# Designing an antibody Fv against a VapC family toxin

This site asks an antibody to handle several kinds of chemistry at once. Nonpolar and aromatic side chains lie among glutamates and arginines, on helices joined by loops with exposed backbone. The target is a bacterial VapC family toxin from a type II toxin-antitoxin system.

Target sequence: MSAYLDTHVALWLYAGETERISKRAATLINRESMLASPIVLLELEYLREVGRVAATPQTVIAELKRRVGLAIQNRSLEAIAEQALDLDWTRDVFDRLIVAQAALDGAALVTTDRTIRKHYPKAVW

Starting heavy and light variable domains: VH: EVQLVQSGGGLVKPGGSLRLSCAASGINLGENYMSWVRQAPGKGLEWVSVIYDPTAIFYADSVKGRFTISRDNSKNTLYLQMNSLRAEDTAVYYCARILLTDELYLYFAYWGQGTLVTVSS VL: DIQMTQSPSSLSASVGDRVTITCRASQSIDSALNWYQQKPGKAPKLLIYAADNLQSGVPSRFSGSGSETEFTLTISSLHPDDFATYYCQQTYYASQFTFGQGTKVEIK

A model of the two together, with the target as the first chain:
Amino acid sequence: MSAYLDTHVALWLYAGETERISKRAATLINRESMLASPIVLLELEYLREVGRVAATPQTVIAELKRRVGLAIQNRSLEAIAEQALDLDWTRDVFDRLIVAQAALDGAALVTTDRTIRKHYPKAVW
Amino acid sequence: EVQLVQSGGGLVKPGGSLRLSCAASGINLGENYMSWVRQAPGKGLEWVSVIYDPTAIFYADSVKGRFTISRDNSKNTLYLQMNSLRAEDTAVYYCARILLTDELYLYFAYWGQGTLVTVSS
Amino acid sequence: DIQMTQSPSSLSASVGDRVTITCRASQSIDSALNWYQQKPGKAPKLLIYAADNLQSGVPSRFSGSGSETEFTLTISSLHPDDFATYYCQQTYYASQFTFGQGTKVEIK
Repeated sequence: MSAYLDTHVALWLYAGETERISKRAATLINRESMLASPIVLLELEYLREVGRVAATPQTVIAELKRRVGLAIQNRSLEAIAEQALDLDWTRDVFDRLIVAQAALDGAALVTTDRTIRKHYPKAVW
Repeated sequence: EVQLVQSGGGLVKPGGSLRLSCAASGINLGENYMSWVRQAPGKGLEWVSVIYDPTAIFYADSVKGRFTISRDNSKNTLYLQMNSLRAEDTAVYYCARILLTDELYLYFAYWGQGTLVTVSS
Repeated sequence: DIQMTQSPSSLSASVGDRVTITCRASQSIDSALNWYQQKPGKAPKLLIYAADNLQSGVPSRFSGSGSETEFTLTISSLHPDDFATYYCQQTYYASQFTFGQGTKVEIK
């Protein structure tokens, strides 16, 4: 029903890289409600602060709302943190919270990250 | 299938102005990262400017305050407005489309054919 | 700003030779290093992106390696079409890009 984007896929879509999207990911993006964790906003700003990304989080999210109907999905931070307790296969706090929110909703996560794809059964690429 | 076709070059006197154009086909420029790169005769490549979106635009120090990058999405065209031109600005100017990897590394994947700008008395 | 230094500035080689060009960054740039080929009067052409990824349509005799501060472009067996100038480029920060000064590969 719904699918989440991780931060890297959000940036990739924002940059207009649609030709290289996998068939599975493209199917989800075209047919499902697209969501992002609020943590994606924070990770986007971190990447901007360290100089790797130029666009602001607000600009990225606004454009993806226009292109793919992206919405920020709010859930209880306590519930997300509780879901994240068992995700001991990563020490990246951004990934851990992003995966936890998708897992809380029983939702797909569109991601190219190989560690996430190995450990989260509903990761899609 | 992606094509970047450039125009707008020529001869101009020092202190003058010129606007370069880069018309795209096969992509929608309004959703793409774009850059200008120049090459003085017999010299190497020099990055000039990049546009990610209207709020994320950067310039090389050598052109700050004189050059303006922009695009017109209705015409699918990238522009470089060059003001207060100097002899040192004489170069072939290239537009390029920037792509990124899934690890967010940037690279200049497609290039226009180049446009010569000559700044001479 | 990040400085990029290529070596050698030029080299002469024969068809069939193995050619190696190096590029050094003034600070770590992880894998944010691209290689371009340019022939006289033509636009640059992307060969290698993100240190070691071969661009689609580029012959497999081209390869890239390295990370951090030291990078190499290798042509395993030089072809007549490979006589050109080669540039490395760093793209580590989104706000500033730097090309190396170029390496001209000439026929011996």

All structures and binding outcomes here are computed predictions, not measurements. Numbering runs sequentially along each chain. Antibody residues are marked heavy or light, and each round is compared with the baseline, the best design up to that point.

## 1. Heavy L99P

If heavy L99P is engineered into this binder, the target is predicted to find it a far looser partner. The leucine, in CDR-H3, rests against target E17, while the proline variant has no reliable modelled pose. Proline removes a backbone NH and restricts backbone rotation, so it may distort the loop as well as giving up the leucine's contact.

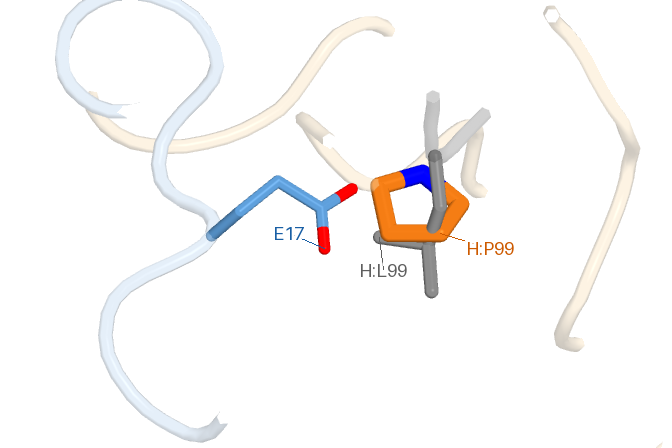
Heavy L99P laid onto the earlier design's pose beside target E17, with the old side chain gray, the new one orange and target residues blue. These views use one predicted model apiece and draw its polar contacts as dashes; only those that persist from model to model count as bonds in the text.

## 2. Heavy I98Y and L104F

Consider heavy I98Y and L104F, both in CDR-H3. Relative to the baseline, predicted affinity is lowered. Heavy position 98 only grazes target E17 with either side chain, and heavy F104 lies against target H8, L11 and L47 just as the leucine does. These contacts do not explain the loss. The larger rings may fit less comfortably, but neither replacement can be singled out.

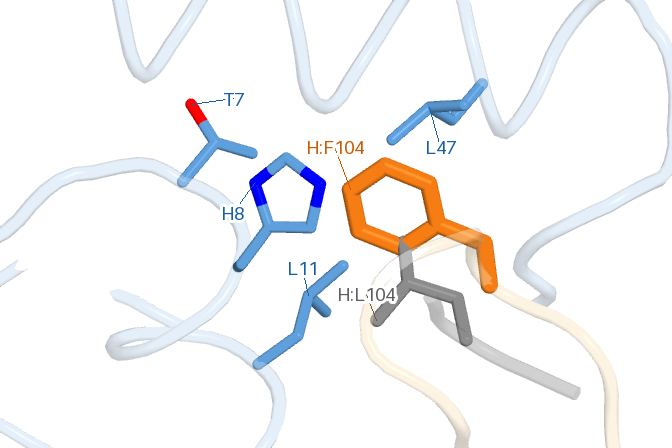
Heavy L104F with target T7, H8, L11 and L47.

## 3. Heavy L100I

In the heavy L100I variant, the binder's modelled hold on the target is about the same, and the baseline stays. This CDR-H3 residue keeps its backbone hydrogen bonds to target W12 and E17 and adds one to R20, while its packing shifts from W12 to E17. The swap is probably tolerated because the isomers are equally large and the hydrogen bonds use the main chain.

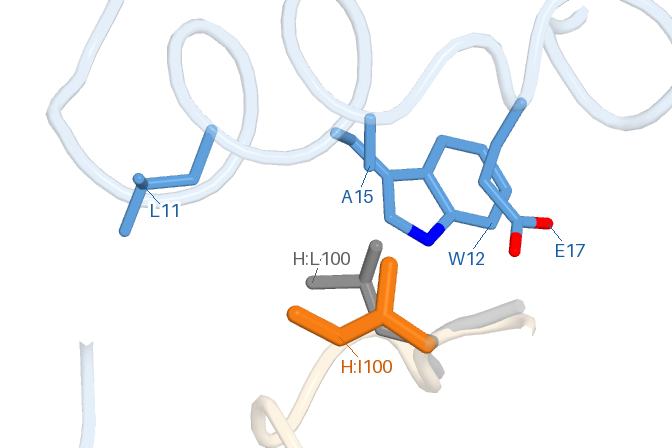
Heavy L100I with target L11, W12, A15 and E17.

## 4. Heavy Y105I

With heavy Y105I built in, the target is expected to find the binder an essentially unchanged partner, so the tyrosine stays. Its ring, in CDR-H3, lies against target R52, which isoleucine hardly reaches. Aromatic rings often pair well with arginine, but this pairing seems to contribute little.

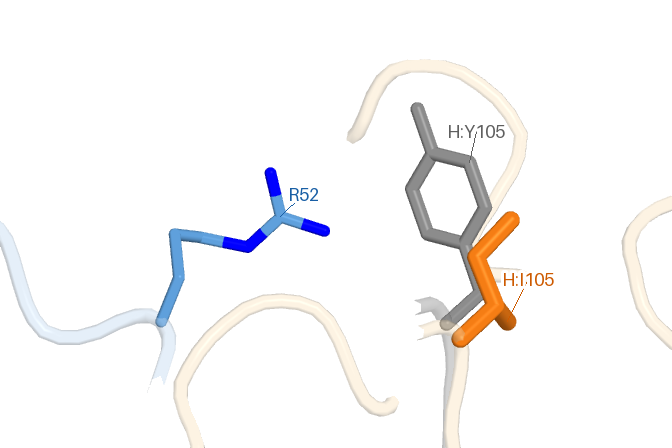
Heavy Y105I with target R52.

## 5. Heavy R97A

Consider heavy R97A, at the base of CDR-H3. Computed affinity falls below the baseline's. The arginine forms a salt bridge with target E19 and a hydrogen bond to the backbone of target G16, whereas alanine makes no lasting contact. The likely cost is the loss of a long, positive side chain that can serve both partners.

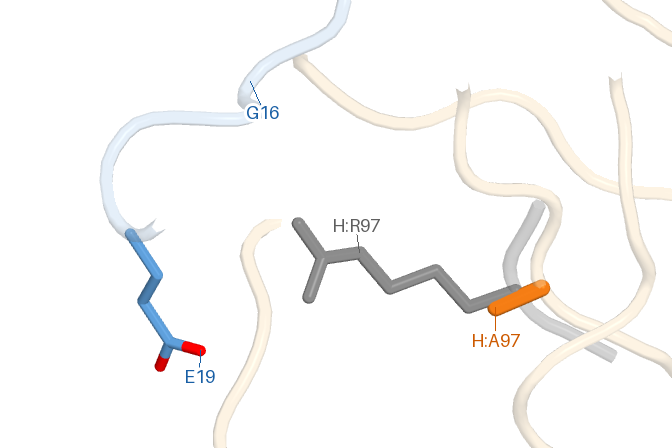
Heavy R97A with target G16 and E19.

## 6. Heavy L104D and light A94V

In the variant with heavy L104D and light A94V, the predicted hold is far weaker. Heavy D104 still touches target H8 and L11 and gains a hydrogen bond to H8, but it leaves L47. Light V94, in CDR-L3, keeps the backbone-to-backbone hydrogen bond with target G51 and extends its packing from V53 and A54 to G51 and R52.

Elsewhere, heavy E31 loses its backbone bond to target G16 and its packing against R67, and heavy D53 loses its hydrogen bond to target Y14. A charge beside target leucines may be costly, or the valine may nudge the antibody out of position. This round cannot separate the two.

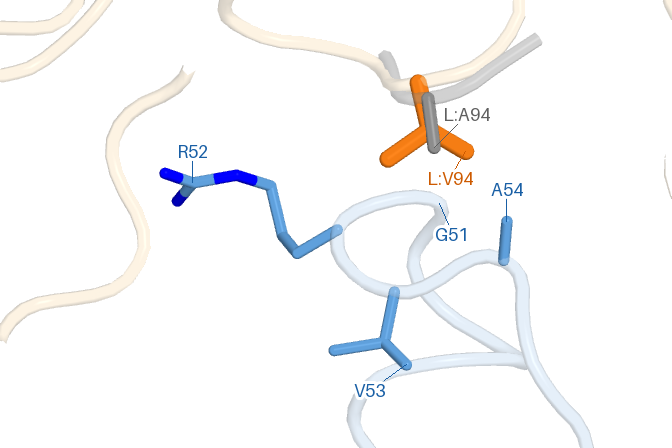
Light A94V with target G51, R52, V53 and A54.

## 7. Heavy D53N

If heavy D53N is introduced, the target is predicted to find the binder a much looser partner. The aspartate, in CDR-H2, sits against target Y14 and hydrogen-bonds to it. With asparagine, no dependable pose emerges. The two side chains are nearly the same size, which suggests that the carboxylate itself matters, perhaps as a strong acceptor for the tyrosine hydroxyl.

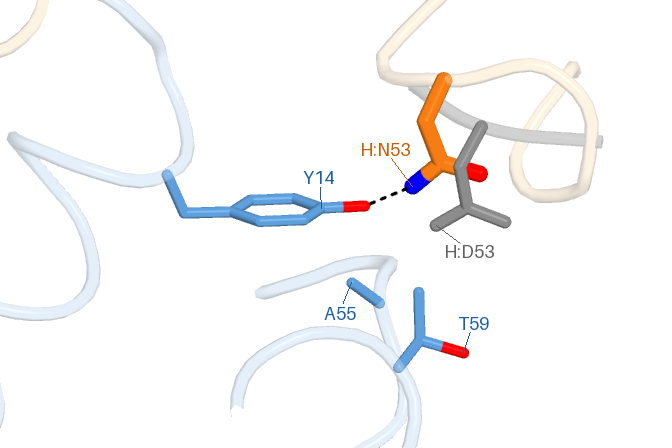
Heavy D53N with target Y14, A55 and T59.

## 8. Heavy N32S and E103S

Consider heavy N32S in CDR-H1 together with heavy E103S in CDR-H3. Predicted affinity is raised, and the pair becomes the new baseline. Heavy N32 only brushes target A15 and G16, and its serine replacement brushes A15 alone. Heavy E103 is in faint contact with target H8, whereas S103 makes a backbone hydrogen bond to target R52.

A small, neutral side chain may let CDR-H3 settle where its main chain can reach the arginine. The credit belongs to the pair, however, since neither serine is tested alone.

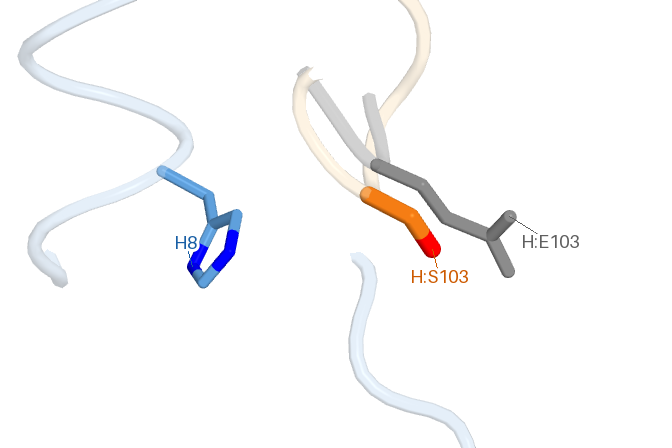
Heavy E103S with target H8.

## 9. Heavy L100W and S103Y

In the variant carrying heavy L100W and S103Y, the computed hold is far weaker. In the baseline, heavy L100 nestles against target W12 and A15 with backbone hydrogen bonds to E17 and R20, and heavy S103 bonds to target R52. The variant cannot be placed with confidence. Crowding by either ring is plausible, and would be consistent with heavy position 100 accepting the similarly sized isoleucine.

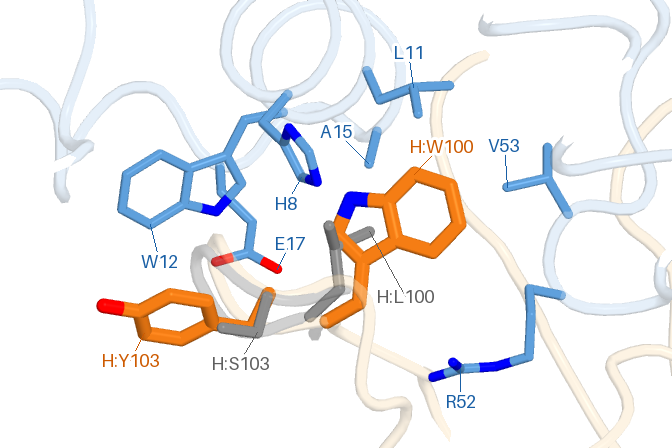
Heavy L100W and S103Y with target H8, L11, W12, A15, E17, R52 and V53.

## 10. Heavy A56G

If heavy A56G is engineered in, the target is expected to find the binder a looser partner. The alanine, in CDR-H2, touches target A54, and glycine keeps no stable contact. Light A94 also loses its contact with A54, and heavy E31 loses a salt bridge with target R66, although heavy L100 gains packing against target E17. The methyl group may help seat the antibody on A54, and glycine may also make the loop more flexible.

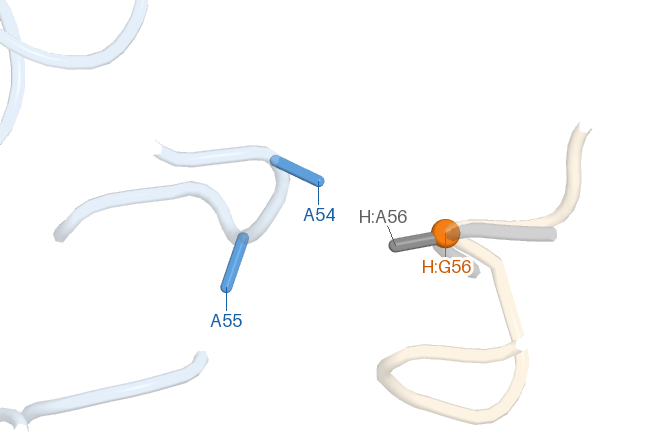
Heavy A56G with target A54 and A55.

## 11. Heavy D53S and A56L

Consider heavy D53S with A56L. Modelled affinity drops far below the baseline's. These CDR-H2 positions meet target Y14 and A54 respectively, and with both replaced there is no trustworthy pose. Given round 7, losing the carboxylate could be enough, so this says little about leucine at heavy position 56.

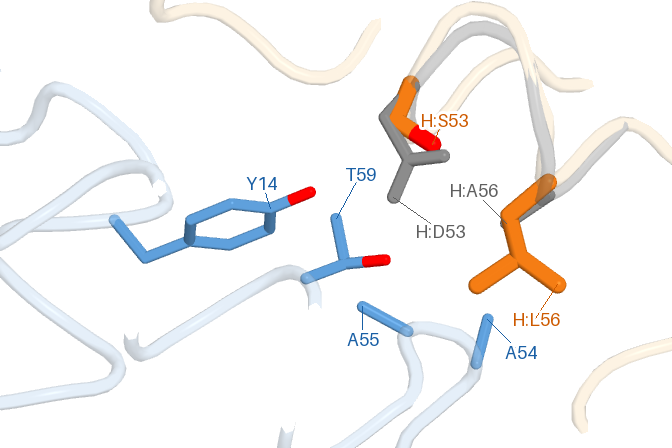
Heavy A56L and D53S laid onto the earlier design's pose, with target Y14, A54, A55 and T59.

## 12. Heavy D53V and light Y93S

In the variant with heavy D53V and light Y93S, the predicted hold is much weaker. Valine's side chain cannot hydrogen-bond to target Y14, and serine lacks the ring of light Y93, which lies against target G51 from CDR-L3. The position of the antibody again becomes uncertain. The missing aspartate could account for this, leaving the light-chain replacement's effect unknown.

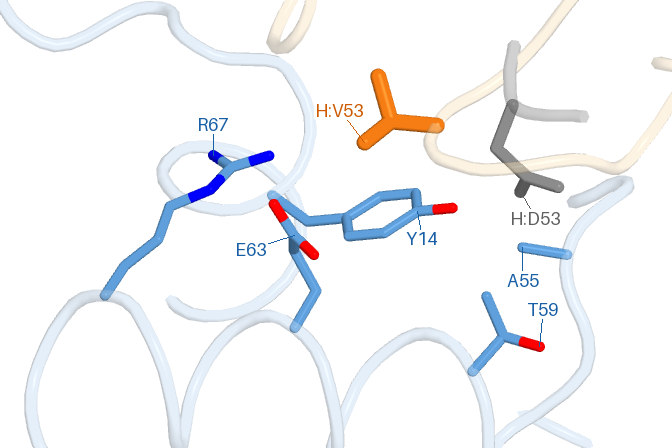
Heavy D53V with target Y14, A55, T59, E63 and R67.

## 13. Heavy T101S

If heavy T101S is engineered into CDR-H3, the target is predicted to find the binder a tighter partner, and this becomes the baseline. The threonine makes a backbone hydrogen bond to target W12, while the serine only skims W12 and R20.

Around it, heavy L100 gains packing against target L11, and heavy D102 trades packing against target W12 for a salt bridge with R20. Heavy Y107 loses its hydrogen bond to R20, and heavy L104 leaves target L47. Removing threonine's branching methyl may let the loop reseat itself, so the benefit probably comes through its neighbors.

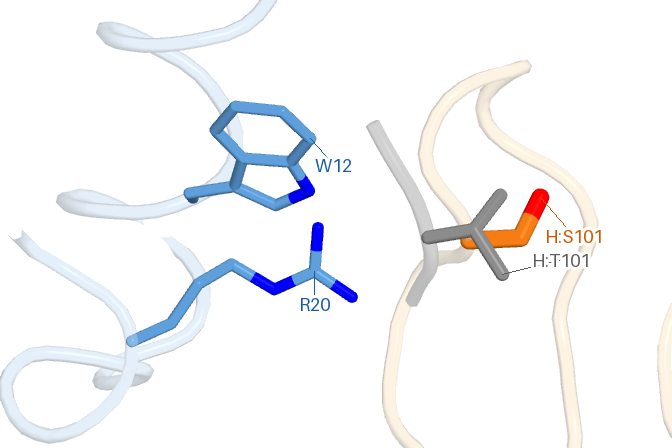
Heavy T101S with target W12 and R20.

## 14. Heavy D53Y and D102F

Consider heavy D53Y with D102F. Expected affinity is sharply lowered. In the baseline, heavy D53 bonds to target Y14, and heavy D102 has a backbone hydrogen bond to target H8 and the salt bridge with R20. With aromatic rings in place of both carboxylates, no convincing pose is found. This fits the other replacements of heavy D53, so the share due to heavy D102F remains open.

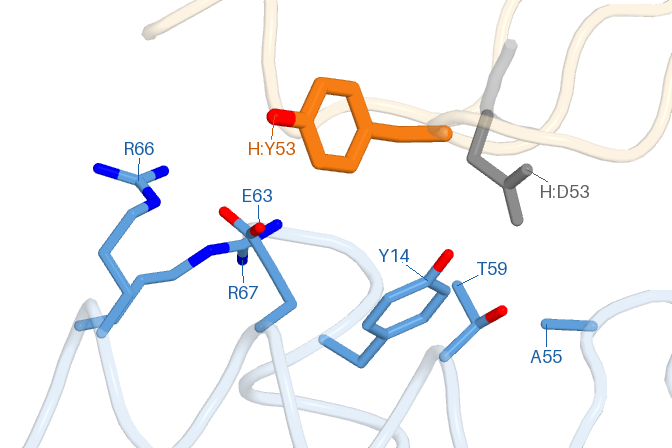
Heavy D53Y laid onto the earlier design's pose, with target Y14, A55, T59, E63, R66 and R67.

## The resulting design

The best design is the round 13 baseline, carrying heavy N32S, T101S and E103S. It is predicted to bind far better than the starting antibody, with a confidently modelled interface.

Final sequences: VH: EVQLVQSGGGLVKPGGSLRLSCAASGINLGESYMSWVRQAPGKGLEWVSVIYDPTAIFYADSVKGRFTISRDNSKNTLYLQMNSLRAEDTAVYYCARILLSDSLYLYFAYWGQGTLVTVSS VL: DIQMTQSPSSLSASVGDRVTITCRASQSIDSALNWYQQKPGKAPKLLIYAADNLQSGVPSRFSGSGSETEFTLTISSLHPDDFATYYCQQTYYASQFTFGQGTKVEIK

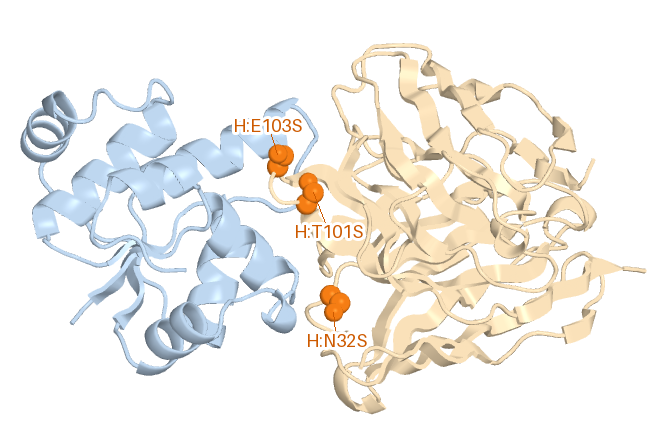
The whole final complex, with the target pale blue, the binder pale orange and the side chains that differ from the start as orange spheres.

## What the target wants

The predictions favor an aspartate at heavy 53 facing target Y14, and an arginine at heavy 97 reaching target G16 and E19. They favor medium-sized aliphatic side chains at heavy 100 and 104, against target H8, L11 and W12, and alanine over glycine at heavy 56, beside target A54. Heavy E31 and D102 pair with target R67 and R20, and light A94 bonds to the backbone of target G51, though none of these is tested alone.

The predicted gains come from shrinking peripheral side chains to serine, at heavy 101 and jointly at heavy 32 and 103, apparently helping CDR-H3 settle against the target. The predictions argue against replacing heavy D53, even with asparagine, removing the heavy R97 side chain, or putting proline at heavy 99. New aromatic rings in CDR-H3 and a charge at heavy 104 also look unfavorable, although that evidence comes only from paired replacements.